A histidine on a loop of the target, a glutathione S-transferase from Umbelopsis, is the most distinctive residue of this site, offering both a ring to pack against and groups that can hydrogen-bond. Facing it is an 84-residue minibinder.

Target sequence: MTLKVVGAKISTFTRTIRLALEYLNIPYELLETLPHTETAYKYNAFGKIPTLIDGDVKLIETLAMKRYIDHLQQGNQTQGQSLTPNTLNEQLFVDQWISIAGDYAFRELIIAVSKPRQSMESQGKSETEITNNLESQLERARVVLGAIESHLASSASVGKSWLCGSSITWADLFMFPIFADLASLPERELIKFESPHLWKWFERFSDTDIAKQTFEGTVADSRSKQQSKM

Starting binder: DDDDDDDSLSLYKKMLQKELFKRVKKKLKKNGIDDLTDEDEEEIYEIAEEVAPKYFPLFPDDDFESEYKEVVQEVYDAFMRRRR

Structure prediction before any mutation:
Amino acid sequence: MTLKVVGAKISTFTRTIRLALEYLNIPYELLETLPHTETAYKYNAFGKIPTLIDGDVKLIETLAMKRYIDHLQQGNQTQGQSLTPNTLNEQLFVDQWISIAGDYAFRELIIAVSKPRQSMESQGKSETEITNNLESQLERARVVLGAIESHLASSASVGKSWLCGSSITWADLFMFPIFADLASLPERELIKFESPHLWKWFERFSDTDIAKQTFEGTVADSRSKQQSKM
Amino acid sequence: DDDDDDDSLSLYKKMLQKELFKRVKKKLKKNGIDDLTDEDEEEIYEIAEEVAPKYFPLFPDDDFESEYKEVVQEVYDAFMRRRR
């Protein structure tokens, strides 16, 4: 029985789950829907995505899905590398960065910047109008970017390439879709020129097989197709 | 025009329009309007296409339900104005 992910390719944390399943070589089917549709409510009483289904197991909330996926990996003799480190201290650090991704980065970069920017583009607003409307949001975004940049700069100074050490973890998988969306927008300038270690981390993740395997249907994919065709 | 050029963004925009239409139709039924013509339905879709960008970021998440209510109300009001 193949796992089912109820979600959308454009959804930030749907991509987190897809990245994990690709990394661990766990087969899945994506059942596409937007949140708060009839289909979303069929599988999740709150109408949210993603939702994970494995036979009789139905999970909402990505942290529950993370624990379940880690369990599946432990039982899989053909496994790739683990996304969860072995020591408590390392695990606490991964959990902290997952929470930062959800409570700070997602809210201040996707909700506060990316989505309003794209909505204003759809309404036909000029770049000047968009930039003016985002002035305070961009100030808050810089605080979050600065904190992540400072952490990655410290990590780089001791030769650690990922958010939580020398190996990729769930923390990177939660954070990457946020920056993949943001990097496809004019606001990428905040990252590229003001957050160079964060930009380098983003480029590193973008070069992975799992980033490429989950790219189709994302915000970045759609924007690149519009630019190249017109 | 060609379905072979479908992308995920186009798919999600169609899903959004379909969900808006269902919700507006439900609201109309609650207000005593339950026999819509094909022309009425086409007009509701056209109004929804004009209104939705004001309220929905391209990628709605946690607060999408409250935004549905606002968009549905605006589409409903615009449709009812055109019927008068």

All structures here are models, and every effect on binding is predicted by scoring them, not measured. The histidine, target H36, initially meets binder R23, E65 and Y68. Binder helix 1 runs along target A8 to I10 and E32 to E38, while helix 2 reaches target K115, Q118 and V219. All mutations are in the binder, and each variant is built on the current lead, initially the starting design.

## Variant 1: D5L/Y12E/E65Y

Binder Y12 rests against target A8, I10 and L34 and hydrogen-bonds to E32 and the K9 backbone. Binder E65, in helix 3, contacts target H36 and bonds to Y41; D5 has no stable partner. The variant is far inferior by the score and has no reliable pose. Glutamate at position 12 plausibly both removes ring packing and repels target E32, though E65Y may also contribute.

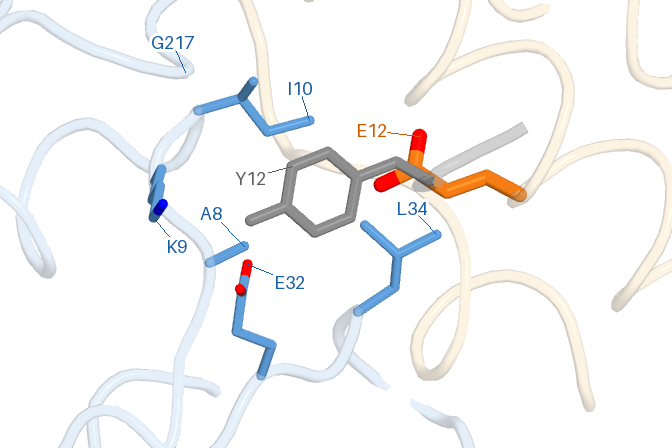
Y12E overlaid on the earlier pose, with the old side chain gray, the new one orange, and target residues including I10, E32 and L34 blue. Only one of the repeated predictions is pictured each time, with dashes for its possible hydrogen bonds; the text goes by what most predictions agree on, which may be fewer bonds.

## Variant 2: L9S/L58Y

L9 in helix 1 grazes target S222 and Q226, and L58 in helix 2 grazes target Q118. The predicted effect is strongly negative. The binder cannot be placed with confidence, a loss that such light contacts do not explain.

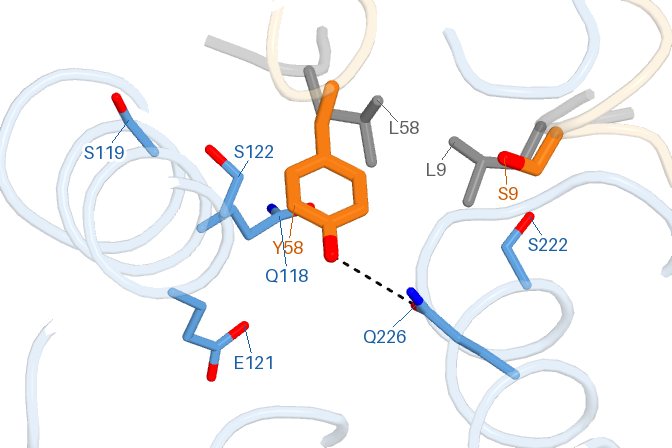
L58Y and L9S with target Q118, S119, S222 and Q226.

## Variant 3: P53S/K54Q/Y68T

P53 and K54 in helix 2 skim the target helix around Q123, while Y68 in helix 3 leans on target H36. This variant comes out behind in the prediction, and its placement is uncertain. Threonine may be too short to cover the histidine as a ring does, but its effect is not isolated.

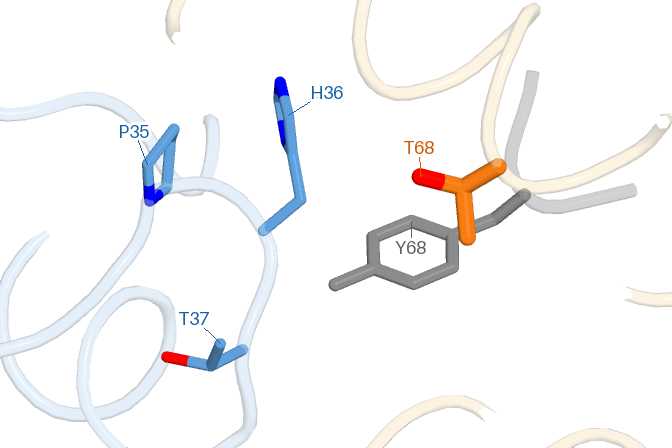
Y68T beside target P35, H36 and T37.

## Variant 4: L11E/L16A/E19A

In helix 1, L11 and L16 lightly touch target E32 and L34, respectively, and E19 sits against target T37. The mutations are expected to reduce affinity. No dependable pose emerges; possibly the new glutamate is repelled by target E32, or losing the leucines weakens the helix's own packing.

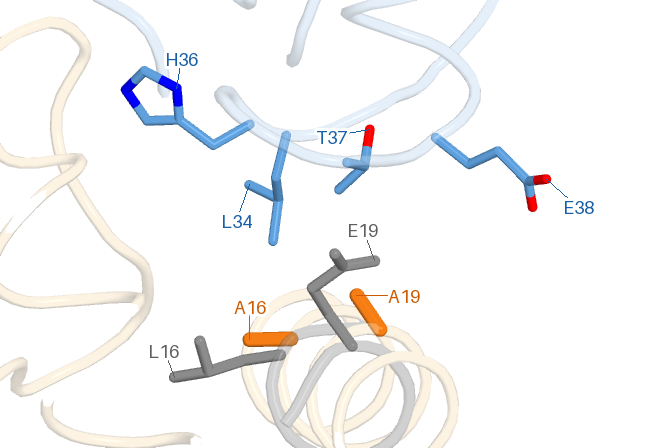
E19A and L16A with target L34, H36, T37 and E38.

## Variant 5: D4N/M15I/P57W

M15 in helix 1 lies across target E32, T33 and L34, P57 in helix 2 meets target K115, and D4 has no lasting contact. The variant is superior by the score and becomes the current lead.

W57 now spreads over target Q118, S119 and V219, I15 keeps only target L34, and N4 stays free. Binder F59 loses its backbone hydrogen bond to target K115. The broad indole may more than repay that loss by bridging target helices, although the mutations are only tested together.

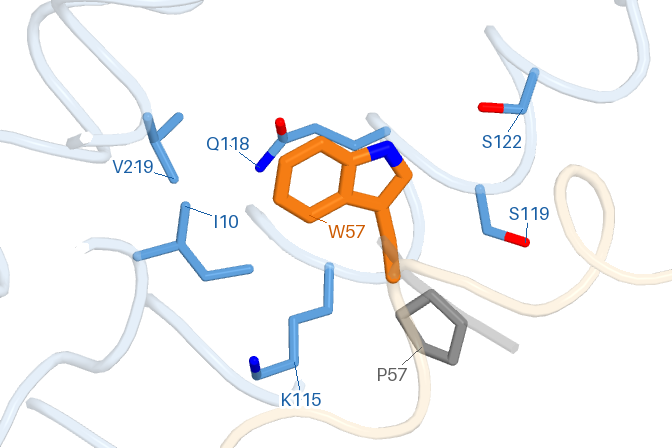
P57W among target K115, Q118, S119 and V219.

## Variant 6: I15L/E19R/L58E

In the current lead, I15 contacts target L34 and L58 contacts target S119, while E19 lies against target T37 and hydrogen-bonds to the E38 backbone. The combination is predicted to destabilize the complex severely. Without a trustworthy pose, the altered branching at position 15 cannot be separated from the charge changes.

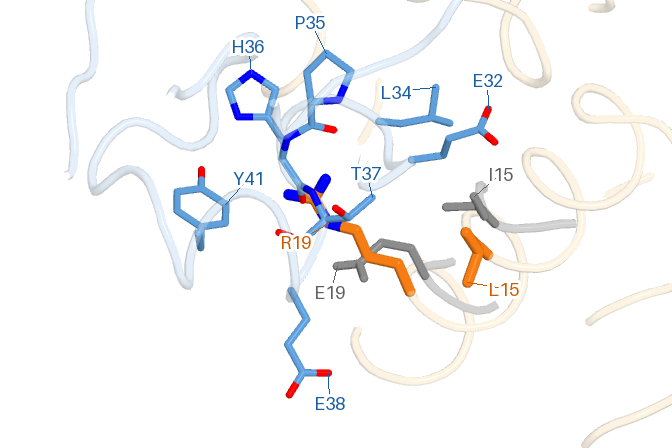
E19R and I15L superimposed on the earlier pose, near target L34, T37 and E38.

## Variant 7: Y12F/D62E

Y12 retains its packing and its hydrogen bonds to target K9 and E32; loop residue D62 just reaches target H36. The variant comes out far behind in the prediction, with no settled pose. Phenylalanine keeps the ring but lacks the hydroxyl, suggesting that tyrosine's hydrogen bonds help position helix 1. A cost from D62E remains possible.

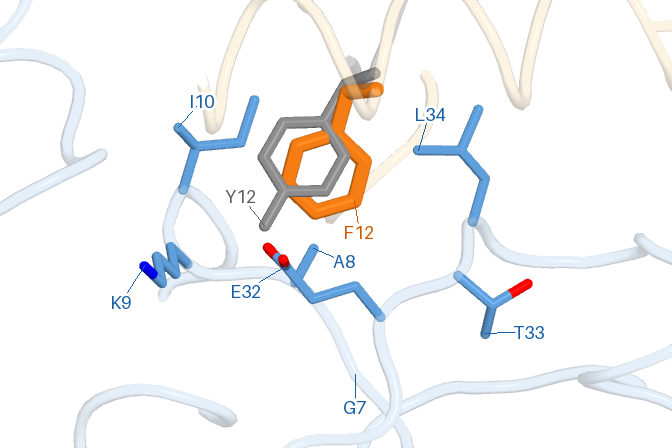
Y12F with target K9, I10, E32 and L34.

## Variant 8: P60Y/D62S/F64D

P60, at the end of helix 2, brushes target P35 and K115. In the following loop, D62 and F64 make only glancing contact with target H36. The predicted effect is positive, and all three mutations join the current lead.

Y60 fits against target I10, K115 and V219 and hydrogen-bonds to S114. Binder S62 meets target P35, and D64 makes a backbone hydrogen bond to target H36. Nearby, binder F56 gains packing with target L34, D61 with target T12, and L58 a backbone bond to target K115. Filling space with a ring while freeing the backbone from proline may let the whole segment settle closer.

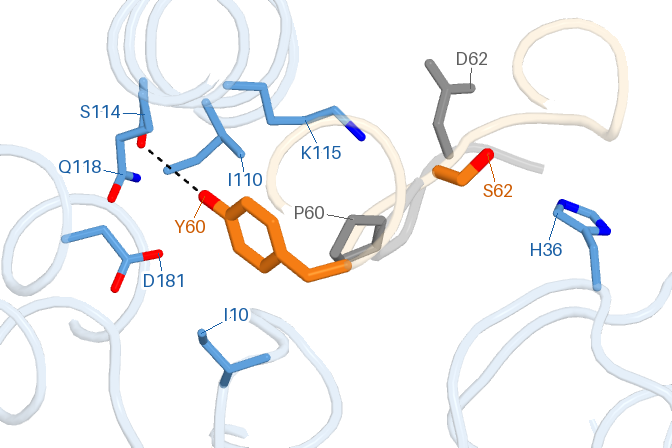
P60Y and D62S with target I10, H36, S114 and K115.

## Variant 9: L9P/L16Q/R23K

Along helix 1, L9 rests on target S222, L16 grazes target L34, and R23 hydrogen-bonds to the target H36 backbone. By the score, the variant is greatly inferior. K23 preserves the bond and Q16 the light touch, but P9 makes less contact with target S222. Binder F56 leaves target L34, while Y60 gains a bond to target Q118. These modest shifts explain little; proline may be distorting the helix.

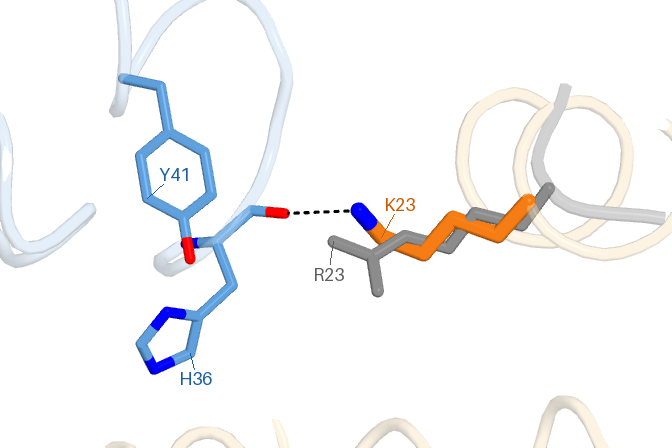
R23K beside target H36 and Y41.

## Variant 10: I15K/E19K/Y60W

I15 covers target L34, E19 engages target T37 and E38, and Y60 sits among target I10, S114, K115 and V219. A large reduction in affinity is expected, and the model finds no convincing pose. Lysine is probably a poor partner for nonpolar target L34, and tryptophan may crowd the space that tyrosine fits.

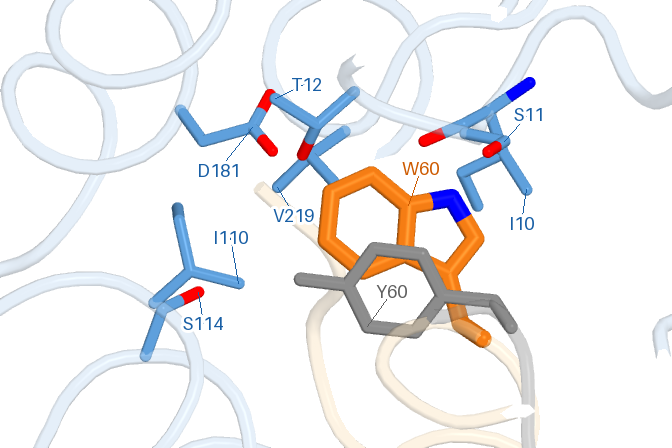
Y60W laid over the earlier pose, with target I10, S114 and V219.

## Variant 11: N4Y/L58W

N4, in the opening loop, has no regular partner, while L58 contacts target S119 and bonds through its backbone to target K115. The predicted effect is neutral, so the current lead stays. Y4 only brushes target K229, and W58 keeps the backbone bond but loses the packing. A bond that needs no particular side chain may explain the tolerance.

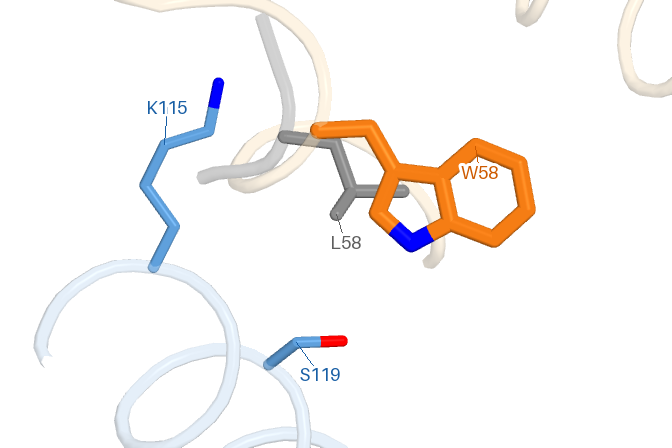
L58W next to target K115 and S119.

## Variant 12: Y12I/E19K/E65R

Y12 hydrogen-bonds to target K9 and E32, E19 to the target E38 backbone, and E65 to target Y41 while lying against H36. The prediction puts this variant far behind, without a clear pose. Isoleucine supplies neither ring nor hydroxyl, and arginine cannot accept a hydrogen bond as glutamate does, so several attachments may fail together.

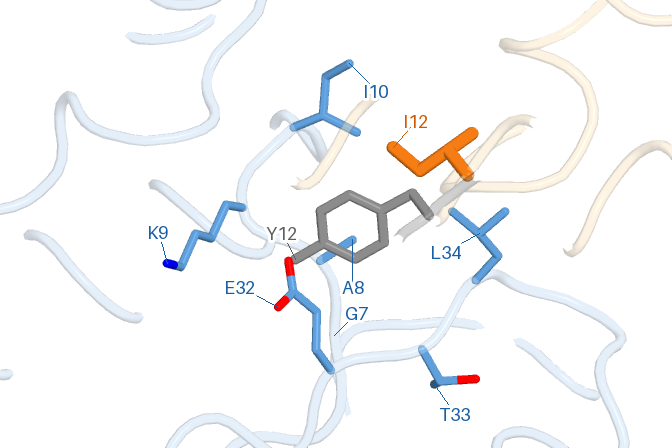
Y12I with target A8, K9, I10, E32 and L34.

## Variant 13: D64R/Y68F

D64 has its backbone bond to target H36, and Y68 now only skims target P35, H36 and T37. Marked destabilization of the complex is predicted. Both new residues merely graze target H36. Binder L9 also loses its packing with target S222, E65 its packing with target Y41, and Y60 its bond to target S114. The charge reversal may reshape the loop and shift the binder, though the missing hydroxyl could matter too.

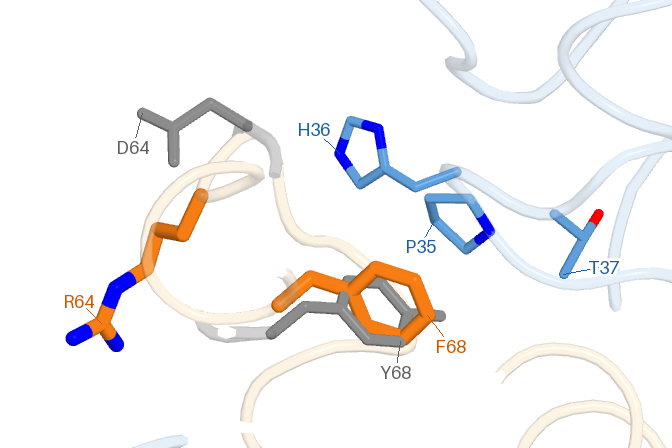
Y68F and D64R near target P35, H36 and T37.

## Variant 14: E19L/Y55F/D63N

Loop residue D63 forms a salt bridge with target R107, E19 engages target T37 and E38, and Y55 in helix 2 just reaches target Q123. The predicted effect is negative.

N63 gives up the bridge for faint contacts with target H36 and K48, L19 keeps only target T37, and F55 stays peripheral. Binder S8 gains a hydrogen bond to target E216, while Y60 loses its bond to target S114. The missing charge pair is a plausible, unisolated cause.

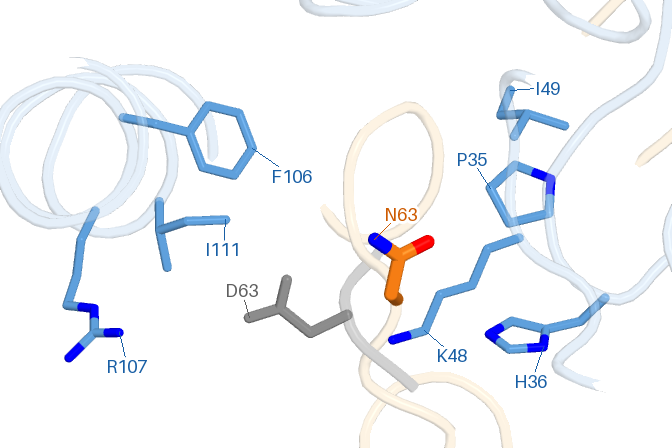
D63N with target H36, K48 and R107.

## Variant 15: S8A/E19K/K54E

S8 in helix 1 lightly touches target K9 and G217, K54 skirts target S119, S122 and Q123, and E19 holds target T37 and E38. These mutations are expected to reduce affinity sharply. The pose is unresolved, so contacts offer no explanation; either charge reversal or the lost serine hydroxyl could contribute.

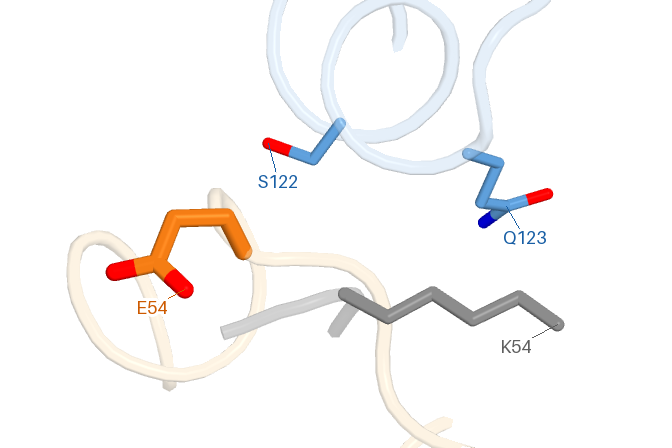
K54E placed on the earlier pose, beside target S122 and Q123.

## Variant 16: E19S/F59L

E19 lies against target T37 and bonds to the E38 backbone, while F59 in helix 2 has only marginal contact with target P35 and K115. The pair is predicted to stabilize the complex and is carried forward.

S19 just brushes target H36 and T37, and L59 has no persistent partner. Hydrogen bonds appear from binder S8 to target E216 and from binder S62 to target H36. Binder F56 loses its packing with target L34, Y60 its bond to target S114, and D61 its bond to the target T12 backbone. Smaller side chains may allow better seating, but this exchange of contacts does not clearly explain the gain.

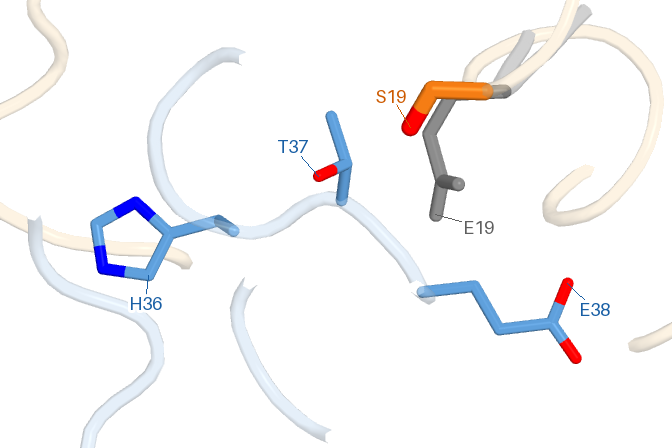
E19S near target H36, T37 and E38.

## The resulting design

Variant 16 is the best overall, carrying D4N/M15I/E19S/P57W/F59L/P60Y/D62S/F64D. It is far superior to the start by the score, and its interface is predicted with confidence.

Final binder: DDDNDDDSLSLYKKILQKSLFKRVKKKLKKNGIDDLTDEDEEEIYEIAEEVAPKYFWLLYDSDDESEYKEVVQEVYDAFMRRRR

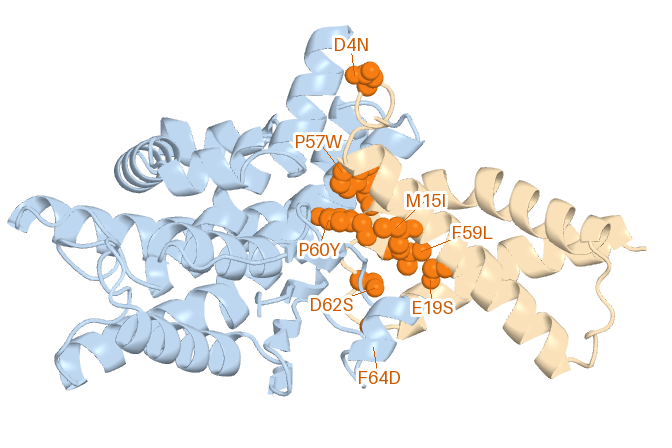
The whole final complex, with the target pale blue, the binder pale orange, and side chains that differ from the start as orange spheres.

## What this target wants

Since every variant combines mutations, preferences at single positions are inferences. In binder helix 1, the predictions favor tyrosine at 12, with its ring against target A8, I10 and L34 and its hydroxyl available to K9 and E32. They also favor leucine at 9, isoleucine at 15 and a small serine at 19. Binder S8, K22 and R23 add polar links to target E216, E38 and H36, respectively.

In helix 2, the favored designs replace prolines with aromatics: binder W57 covers target I10, Q118 and S119, and binder Y60 covers target I10 and K115. The backbones of binder L58 and D61 also hold target K115. Around target H36, the predictions favor binder S62, E65 and Y68, with aspartates retained at 63 and 64.

The changes to avoid, by these predictions, are replacing binder Y12, even with phenylalanine, putting proline at 9, enlarging Y60 to tryptophan, and introducing positive charge at 15, 19, 64 or 65. Each appears only in variants that fall far behind.